Design review of a minibinder against an ABM domain-containing protein

The target is an ABM domain-containing protein, or possibly one domain of it: MKISNPDWILMANLTIVAHINAKEDQVELVKSELLKLIPPTLKEEGCLNYDLHQDNENPAHFMFYENWESRELWQQHSAGQPLKDFGAATEGAVEGIQIHEMTQIV

The starting binder is an 86-residue minibinder: MSAEEIEARKEELFAELRDLIRRIFKVIQREPVEGASEEYLMELKATRRALQKLKKKVDKAKSEEELEEVAEEIDELEEIIEEAEQ

A model of the two together, with the target as the first chain:
């Protein structure tokens, strides 16, 4: 499969698993700002799903499960204004973010 | 149709597209496990791409006529997805 042409029908999806850990006293702020990402992201080209989760045992831990038609489209999302606004709105409120780029096997 | 009604209609069509994209994603995710032919998988991915292009058409629409044209295209793709879900 050639990835240099976005019109190739057989291009593999990109799966993203993103973990966000809020500071304990900032959980509600981080949650509200993460929720703001969802409507604009679902409208972006290439977004197949954009599902936010909160850890049942650690309320400060959030996880996005995402699938994108290509890495290039995900990169446009990752460099987009909604994520810049998120970063500004949550400055000092997030302990860490960990992103895993994955390929679905089955 | 007023500007406010046009925007409300766009949100309805985006919600339909979101639902269909989630549904076709699940079908495509299933098909490699079930041994679907490469040709059939390509057809499903073409349908998914058509849905993605309709996001832009909804965003750029300026009139009720353009929005209802997109709605008809959505309905046609929905029929394909419903068949694939069987």
């Amino acid at each position: 499969m050639k990835i240099s042409n976005p019109d190739w029908i057989l291009m593999a999806n990109l799966t993203i698993v993103a973990h966000i850990n809020a500071k304990e006293d900032q959980v509600e702020l981080v949650k509200s700002e993460l929720l703001k990402l969802i409507p604009p992201t679902l409208k972006e080209e290439g977004c197949l799903n954009y599902d936010l989760h909160q850890d049942n045992e650690n309320p400060a831990h959030f996880m996005f499960y995402e699938n994108w038609e290509s890495r290039e489209l995900w990169q446009q999302h990752s460099a987009g204004q909604p994520l810049k606004d998120f970063g500004a709105a949550t400055e000092g409120a997030v302990e860490g973010i960990q992103i895993h780029e994955m390929t679905q096997i089955v | 149709m007023s500007a406010e009604e046009i925007e409300a209609r766009k949100e309805e069509l985006f919600a339909e597209l979101r639902d269909l994209i989630r549904r076709i994603f699940k079908v495509i995710q299933r098909e490699p496990v079930e041994g679907a032919s490469e040709e059939y998988l390509m057809e499903l991915k073409a349908t998914r791409r058509a849905l993605q292009k309709l996001k832009k058409k909804v965003d750029k629409a300026k009139s009720e006529e353009e929005l209802e044209e997109v709605a008809e295209e959505i309905d046609e793709l929905e029929e394909i997805i419903e068949e694939a879900e069987q």

Nothing here is measured in a lab: structures and outcomes alike are computed predictions.

The first candidate carries E38L, and there is reason to expect that it makes binding weaker. Binder E38, on helix 2, has no steady contact with the target, and with leucine there the binder cannot be placed reliably. No lost contact explains the result. The starting design remains the parent sequence.

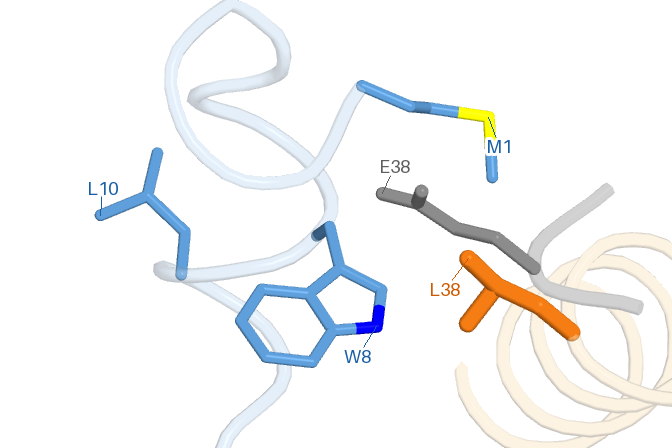
Binder E38L is shown with target M1, W8 and L10, with the old side chain gray, the new one orange and the target's residues blue. The close-ups each come from a single predicted structure, whose polar contacts are dashed; the description keeps to bonds found in a majority of the models.

Binding under E16R/I24L/R48N is predicted to improve. Binder positions 16 and 24, on helix 1, make no lasting target contact before or after. On helix 2, binder R48 hydrogen-bonds to target N13, rests against target L48 and forms a salt bridge with target E69, whereas asparagine makes just a hydrogen bond to that glutamate. A compact polar group may fit here more easily than a long, flexible arginine, but no single replacement can take the credit. All three enter the parent sequence.

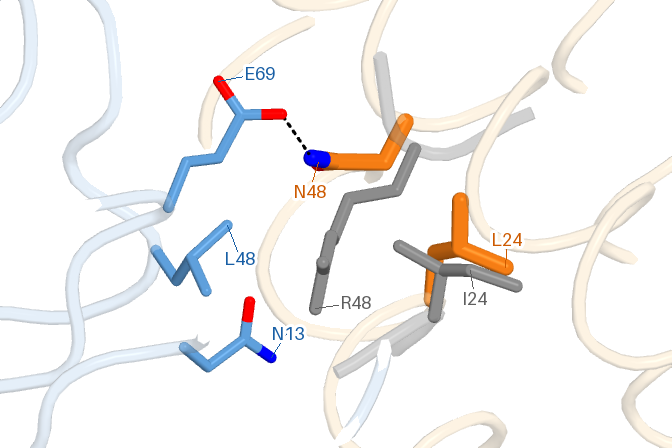
Binder R48N and I24L are shown with target N13, L48 and E69.

Here is what E38L does to the updated binder: it lowers predicted affinity. Binder E38 now grazes target N5, while the leucine candidate has no dependable binding geometry. So faint a contact hardly accounts for the loss, and the glutamate stays.

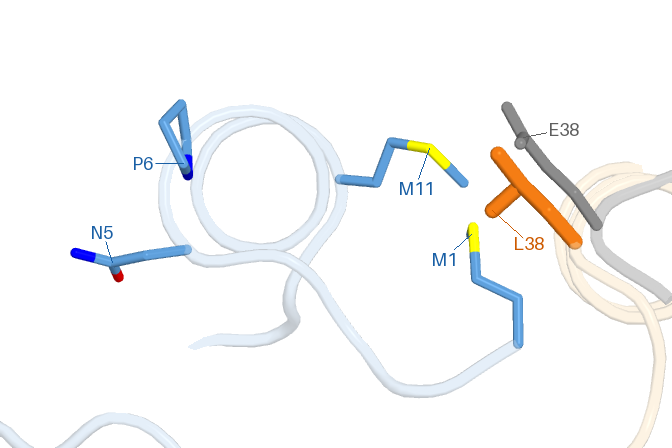
Binder E38L is shown with target M1, N5, P6 and M11.

With F14W/N48H/Q52N on the binder, computed affinity falls far below that of the parent sequence. In the parent, binder F14 on helix 1 lies against target K43, and binder N48 hydrogen-bonds to target E69. Binder Q52, on helix 2, hydrogen-bonds to the backbone of target G46 and C47 and nestles against target G46 and E69. The candidate's placement is too uncertain to assign new contacts. Asparagine is one carbon shorter than glutamine and may not reach the backbone, while the two bulkier replacements may crowd their sites. These effects cannot be separated, and none of the three is kept.

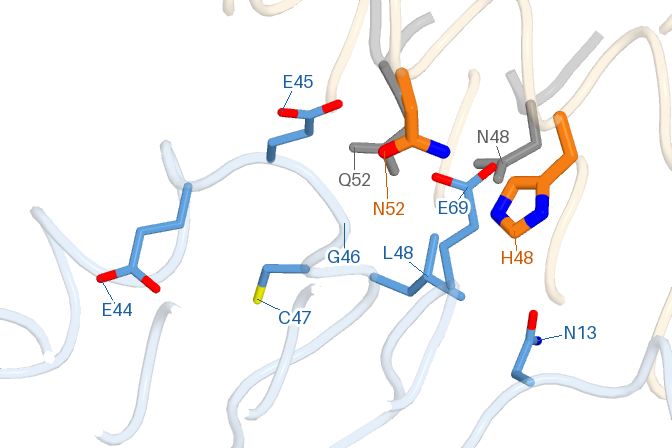
Binder Q52N and N48H are shown with target N13, E44 through L48, and E69.

There is reason to expect that R22F/F25W/Q52V makes binding much weaker. On helix 1 of the parent sequence, R22 forms a salt bridge with target D51, and F25 sits against target L48 and N67. No reliable complex emerges for the candidate. Phenylalanine cannot supply the arginine's charge, valine cannot make the side-chain hydrogen bonds of binder Q52, and tryptophan needs more room than the ring it replaces. Any of these could contribute, and the set is dropped.

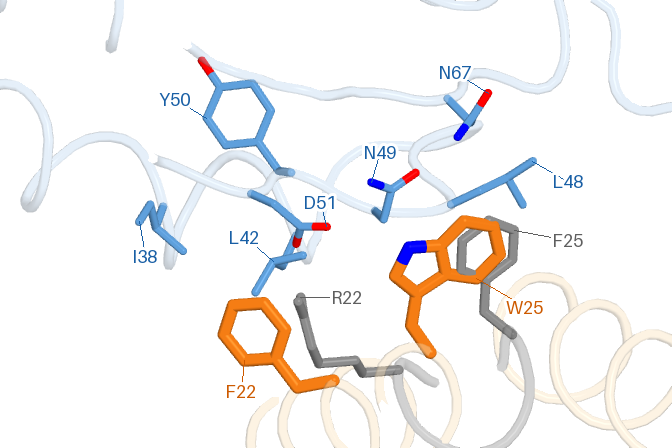
Binder F25W and R22F are shown with target I38, L42, L48 through D51, and N67.

Binding under E11Q/R22G/Q52M is predicted to be severely impaired. Binder E11, on helix 1, pairs with target K43, and binder R22 with target D51, so the candidate gives up the charges behind both salt bridges. Glycine may also loosen the helix, and methionine has roughly the reach of binder Q52 without its amide. The candidate cannot be positioned with confidence, and the cause remains unresolved among the three. The parent sequence stands.

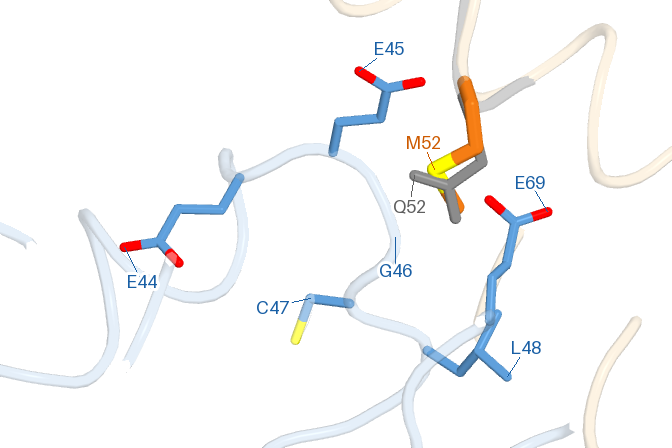
Binder Q52M, laid onto the parent's pose, is shown with target E44 through L48 and E69.

Here is what N48S does to this binder: it raises predicted affinity. Serine hydrogen-bonds to target E69 just as asparagine does, and the gain comes despite the loss of a salt bridge between binder K56 and target E45. The contacts alone do not explain it, though a smaller side chain may make the same bond with less crowding. Binder S48 is carried forward.

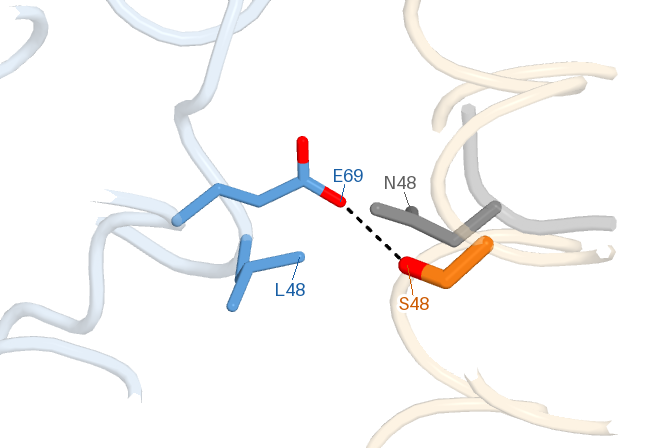
Binder N48S is shown with target L48 and E69.

With R18E/R49K/K55G on the binder, modelled affinity drops sharply relative to the parent sequence. Beforehand, binder R18 on helix 1 leans on target L42, and binder R49 on helix 2 forms a salt bridge with target E69. Binder K55, further along helix 2, hydrogen-bonds to the backbone of target L42, E44 and C47 and lies alongside target K43. Afterward, the binding geometry is uncertain. A lysine's ammonium group suits a cluster of backbone carbonyls, and glycine offers nothing in its place. Still, the charge reversal at binder position 18 or the shorter cation at 49 could matter as well. All three are discarded.

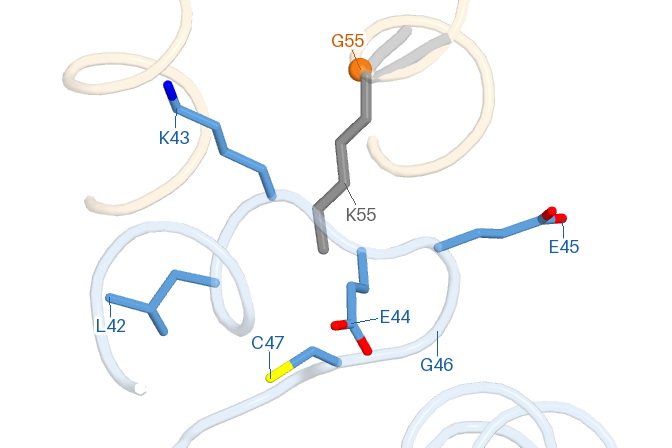
Binder K55G, laid onto the parent's pose, is shown with target L42 through C47.

There is reason to expect that F14M alone makes binding far weaker. Binder F14 rests against target K43, and with methionine the binder has no trustworthy placement. A flat, rigid ring can cover the hydrocarbon stem of a lysine and interact favorably with its charge. A flexible thioether probably does this less well, which suggests that hydrophobicity alone is not enough here. The phenylalanine stays.

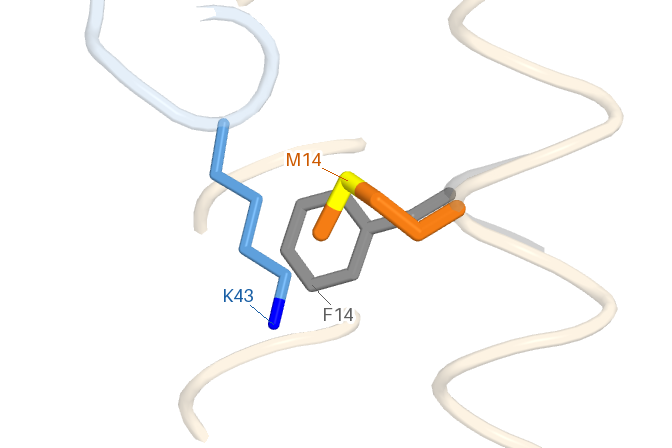
Binder F14M is shown with target K43.

Binding under R18I is predicted to improve. Both side chains at this helix 1 position press against target L42, so the partner is unchanged while the chemistry differs. Arginine brings a charged tip along with its aliphatic stem, whereas isoleucine is wholly nonpolar and plausibly a better match for leucine. Binder I18 joins the parent sequence.

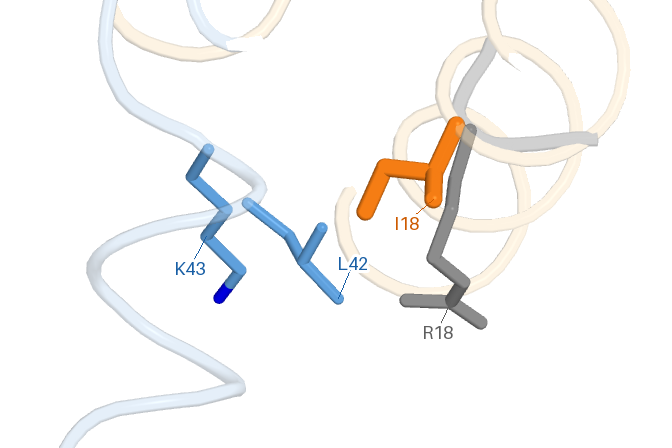
Binder R18I is shown with target L42 and K43.

Here is what I21L does to this binder: it greatly lowers predicted affinity. Binder I21, on helix 1, fits against target L48, while leucine only brushes target C47 and L48. The two side chains are isomers, so shape is the likely cause. Moving the branch one carbon away from the backbone seems to take bulk from where the target meets it. The isoleucine is retained.

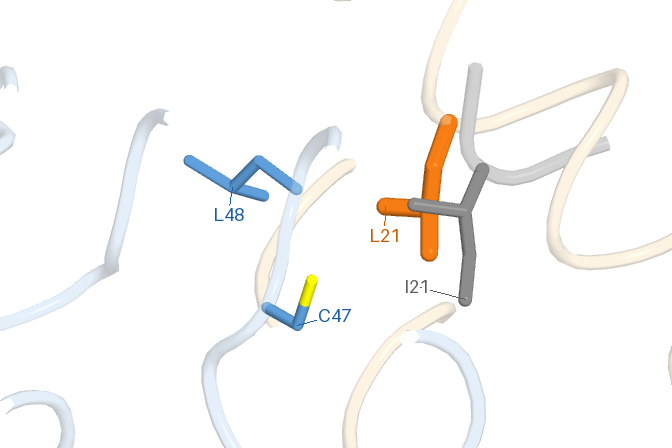
Binder I21L is shown with target C47 and L48.

With F25S on the binder, computed affinity is far lower than for the parent sequence. The ring of binder F25 spans target L48 and N67, but serine keeps only a glancing contact with the leucine. A small polar group probably leaves this surface uncovered and forfeits the benefit of burying it. The replacement is not adopted.

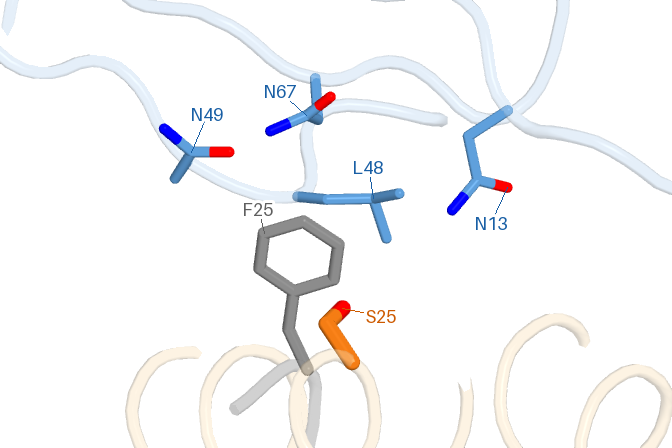
Binder F25S is shown with target N13, L48, N49 and N67.

There is reason to expect that Q52R makes binding much weaker. The amide of binder Q52 engages the backbone of target G46 and C47, and the arginine candidate yields no credible arrangement of the two chains. A positive charge might look attractive beside target E69, but arginine is longer and its side chain cannot accept a hydrogen bond. The site appears to need glutamine's reach and bonding pattern, a reading consistent with the combined candidates carrying asparagine, valine or methionine. The glutamine stays.

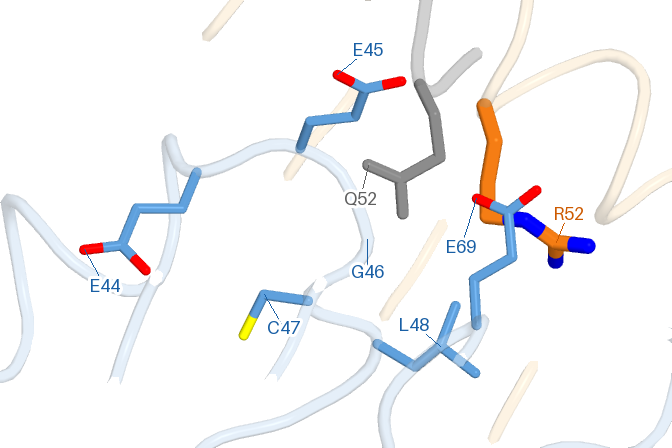
Binder Q52R is shown with target E44 through L48 and E69.

Binding under I18F is predicted to be roughly preserved. Phenylalanine keeps the isoleucine's contact with target L42 and extends to target K43, while binder Q29 comes to rest against target Q104. The added contacts bring no clear benefit, perhaps because either hydrophobic side chain covers the leucine well enough. The parent sequence keeps I18.

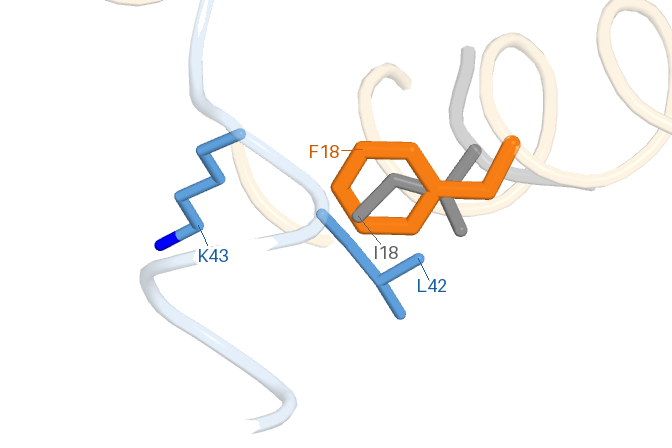
Binder I18F is shown with target L42 and K43.

Here is what E38L does to the present parent sequence: it lowers predicted affinity. Binder E38 has no persistent partner on the target, whereas leucine settles against target M1 and I3, and binder K45 gains a hydrogen bond to target N13. These gains do not explain a loss. Chain ends are often mobile, so contact there may be worth little, and the glutamate may help through its charge or its effect on the binder's own fold. It is retained.

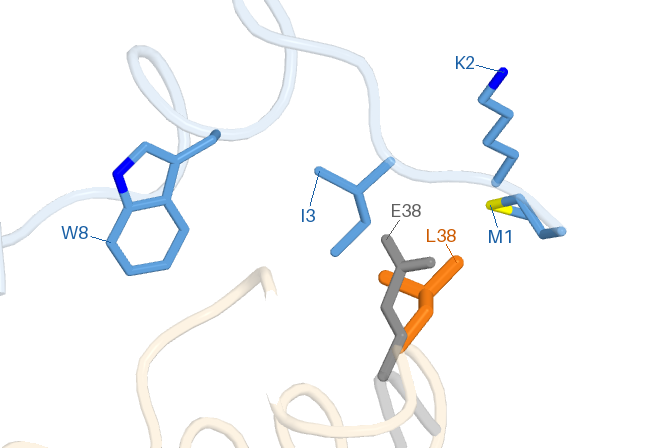
Binder E38L is shown with target M1, K2, I3 and W8.

With I21V on the binder, modelled affinity about matches that of the parent sequence. Valine holds the contact with target L48 despite being one carbon smaller. Like isoleucine and unlike leucine, it branches at the beta carbon, which supports the inference that bulk near the backbone matters here. With no clear gain, binder I21 stays.

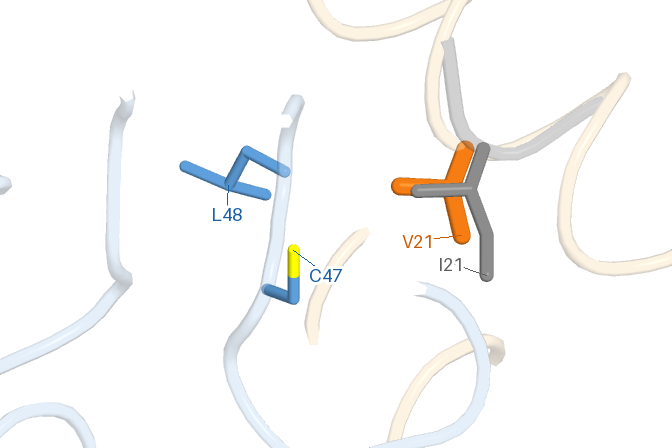
Binder I21V is shown with target C47 and L48.

The best design carries E16R/R18I/I24L/R48S relative to the start, has a confidently modelled interface, and is predicted to bind far better than the starting binder: MSAEEIEARKEELFARLIDLIRRLFKVIQREPVEGASEEYLMELKATSRALQKLKKKVDKAKSEEELEEVAEEIDELEEIIEEAEQ

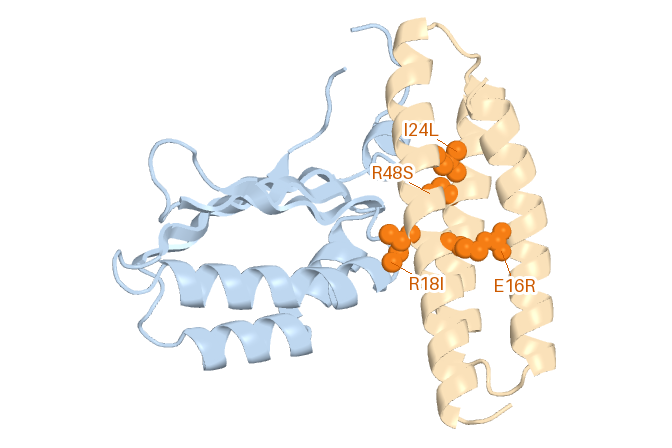
The whole final complex is shown with the target pale blue, the binder pale orange and the side chains that differ from the start as orange spheres.

The predictions favor a binder whose first helix presents a nonpolar ridge to target L42, K43 and L48. That means phenylalanine at binder position 14, a hydrophobic residue such as isoleucine or phenylalanine at 18, beta-branched isoleucine or valine at 21, and phenylalanine at 25. Polar contacts border the ridge: binder E11 and R22 form salt bridges with target K43 and D51, and binder Q29 hydrogen-bonds to target Q104, although none of these is tested alone.

On the second helix, the predictions favor polar side chains of the proper reach. Binder position 48 does best with a small serine bonded to target E69, and position 52 with glutamine against the backbone of target G46 and C47. Binder R49 pairs with target E45 and E69, and binder K55 bonds to the backbone of target L42, E44 and C47. Both look worth keeping, though they are only replaced together with a third residue.

The replacements to avoid on the binder, by these predictions, are methionine at 14, leucine at 21, serine at 25, arginine at 52 and, less severely, leucine at 38. Extra contacts do not by themselves raise predicted affinity, which seems to depend more on how well each side chain's shape and chemistry suit its patch of the target.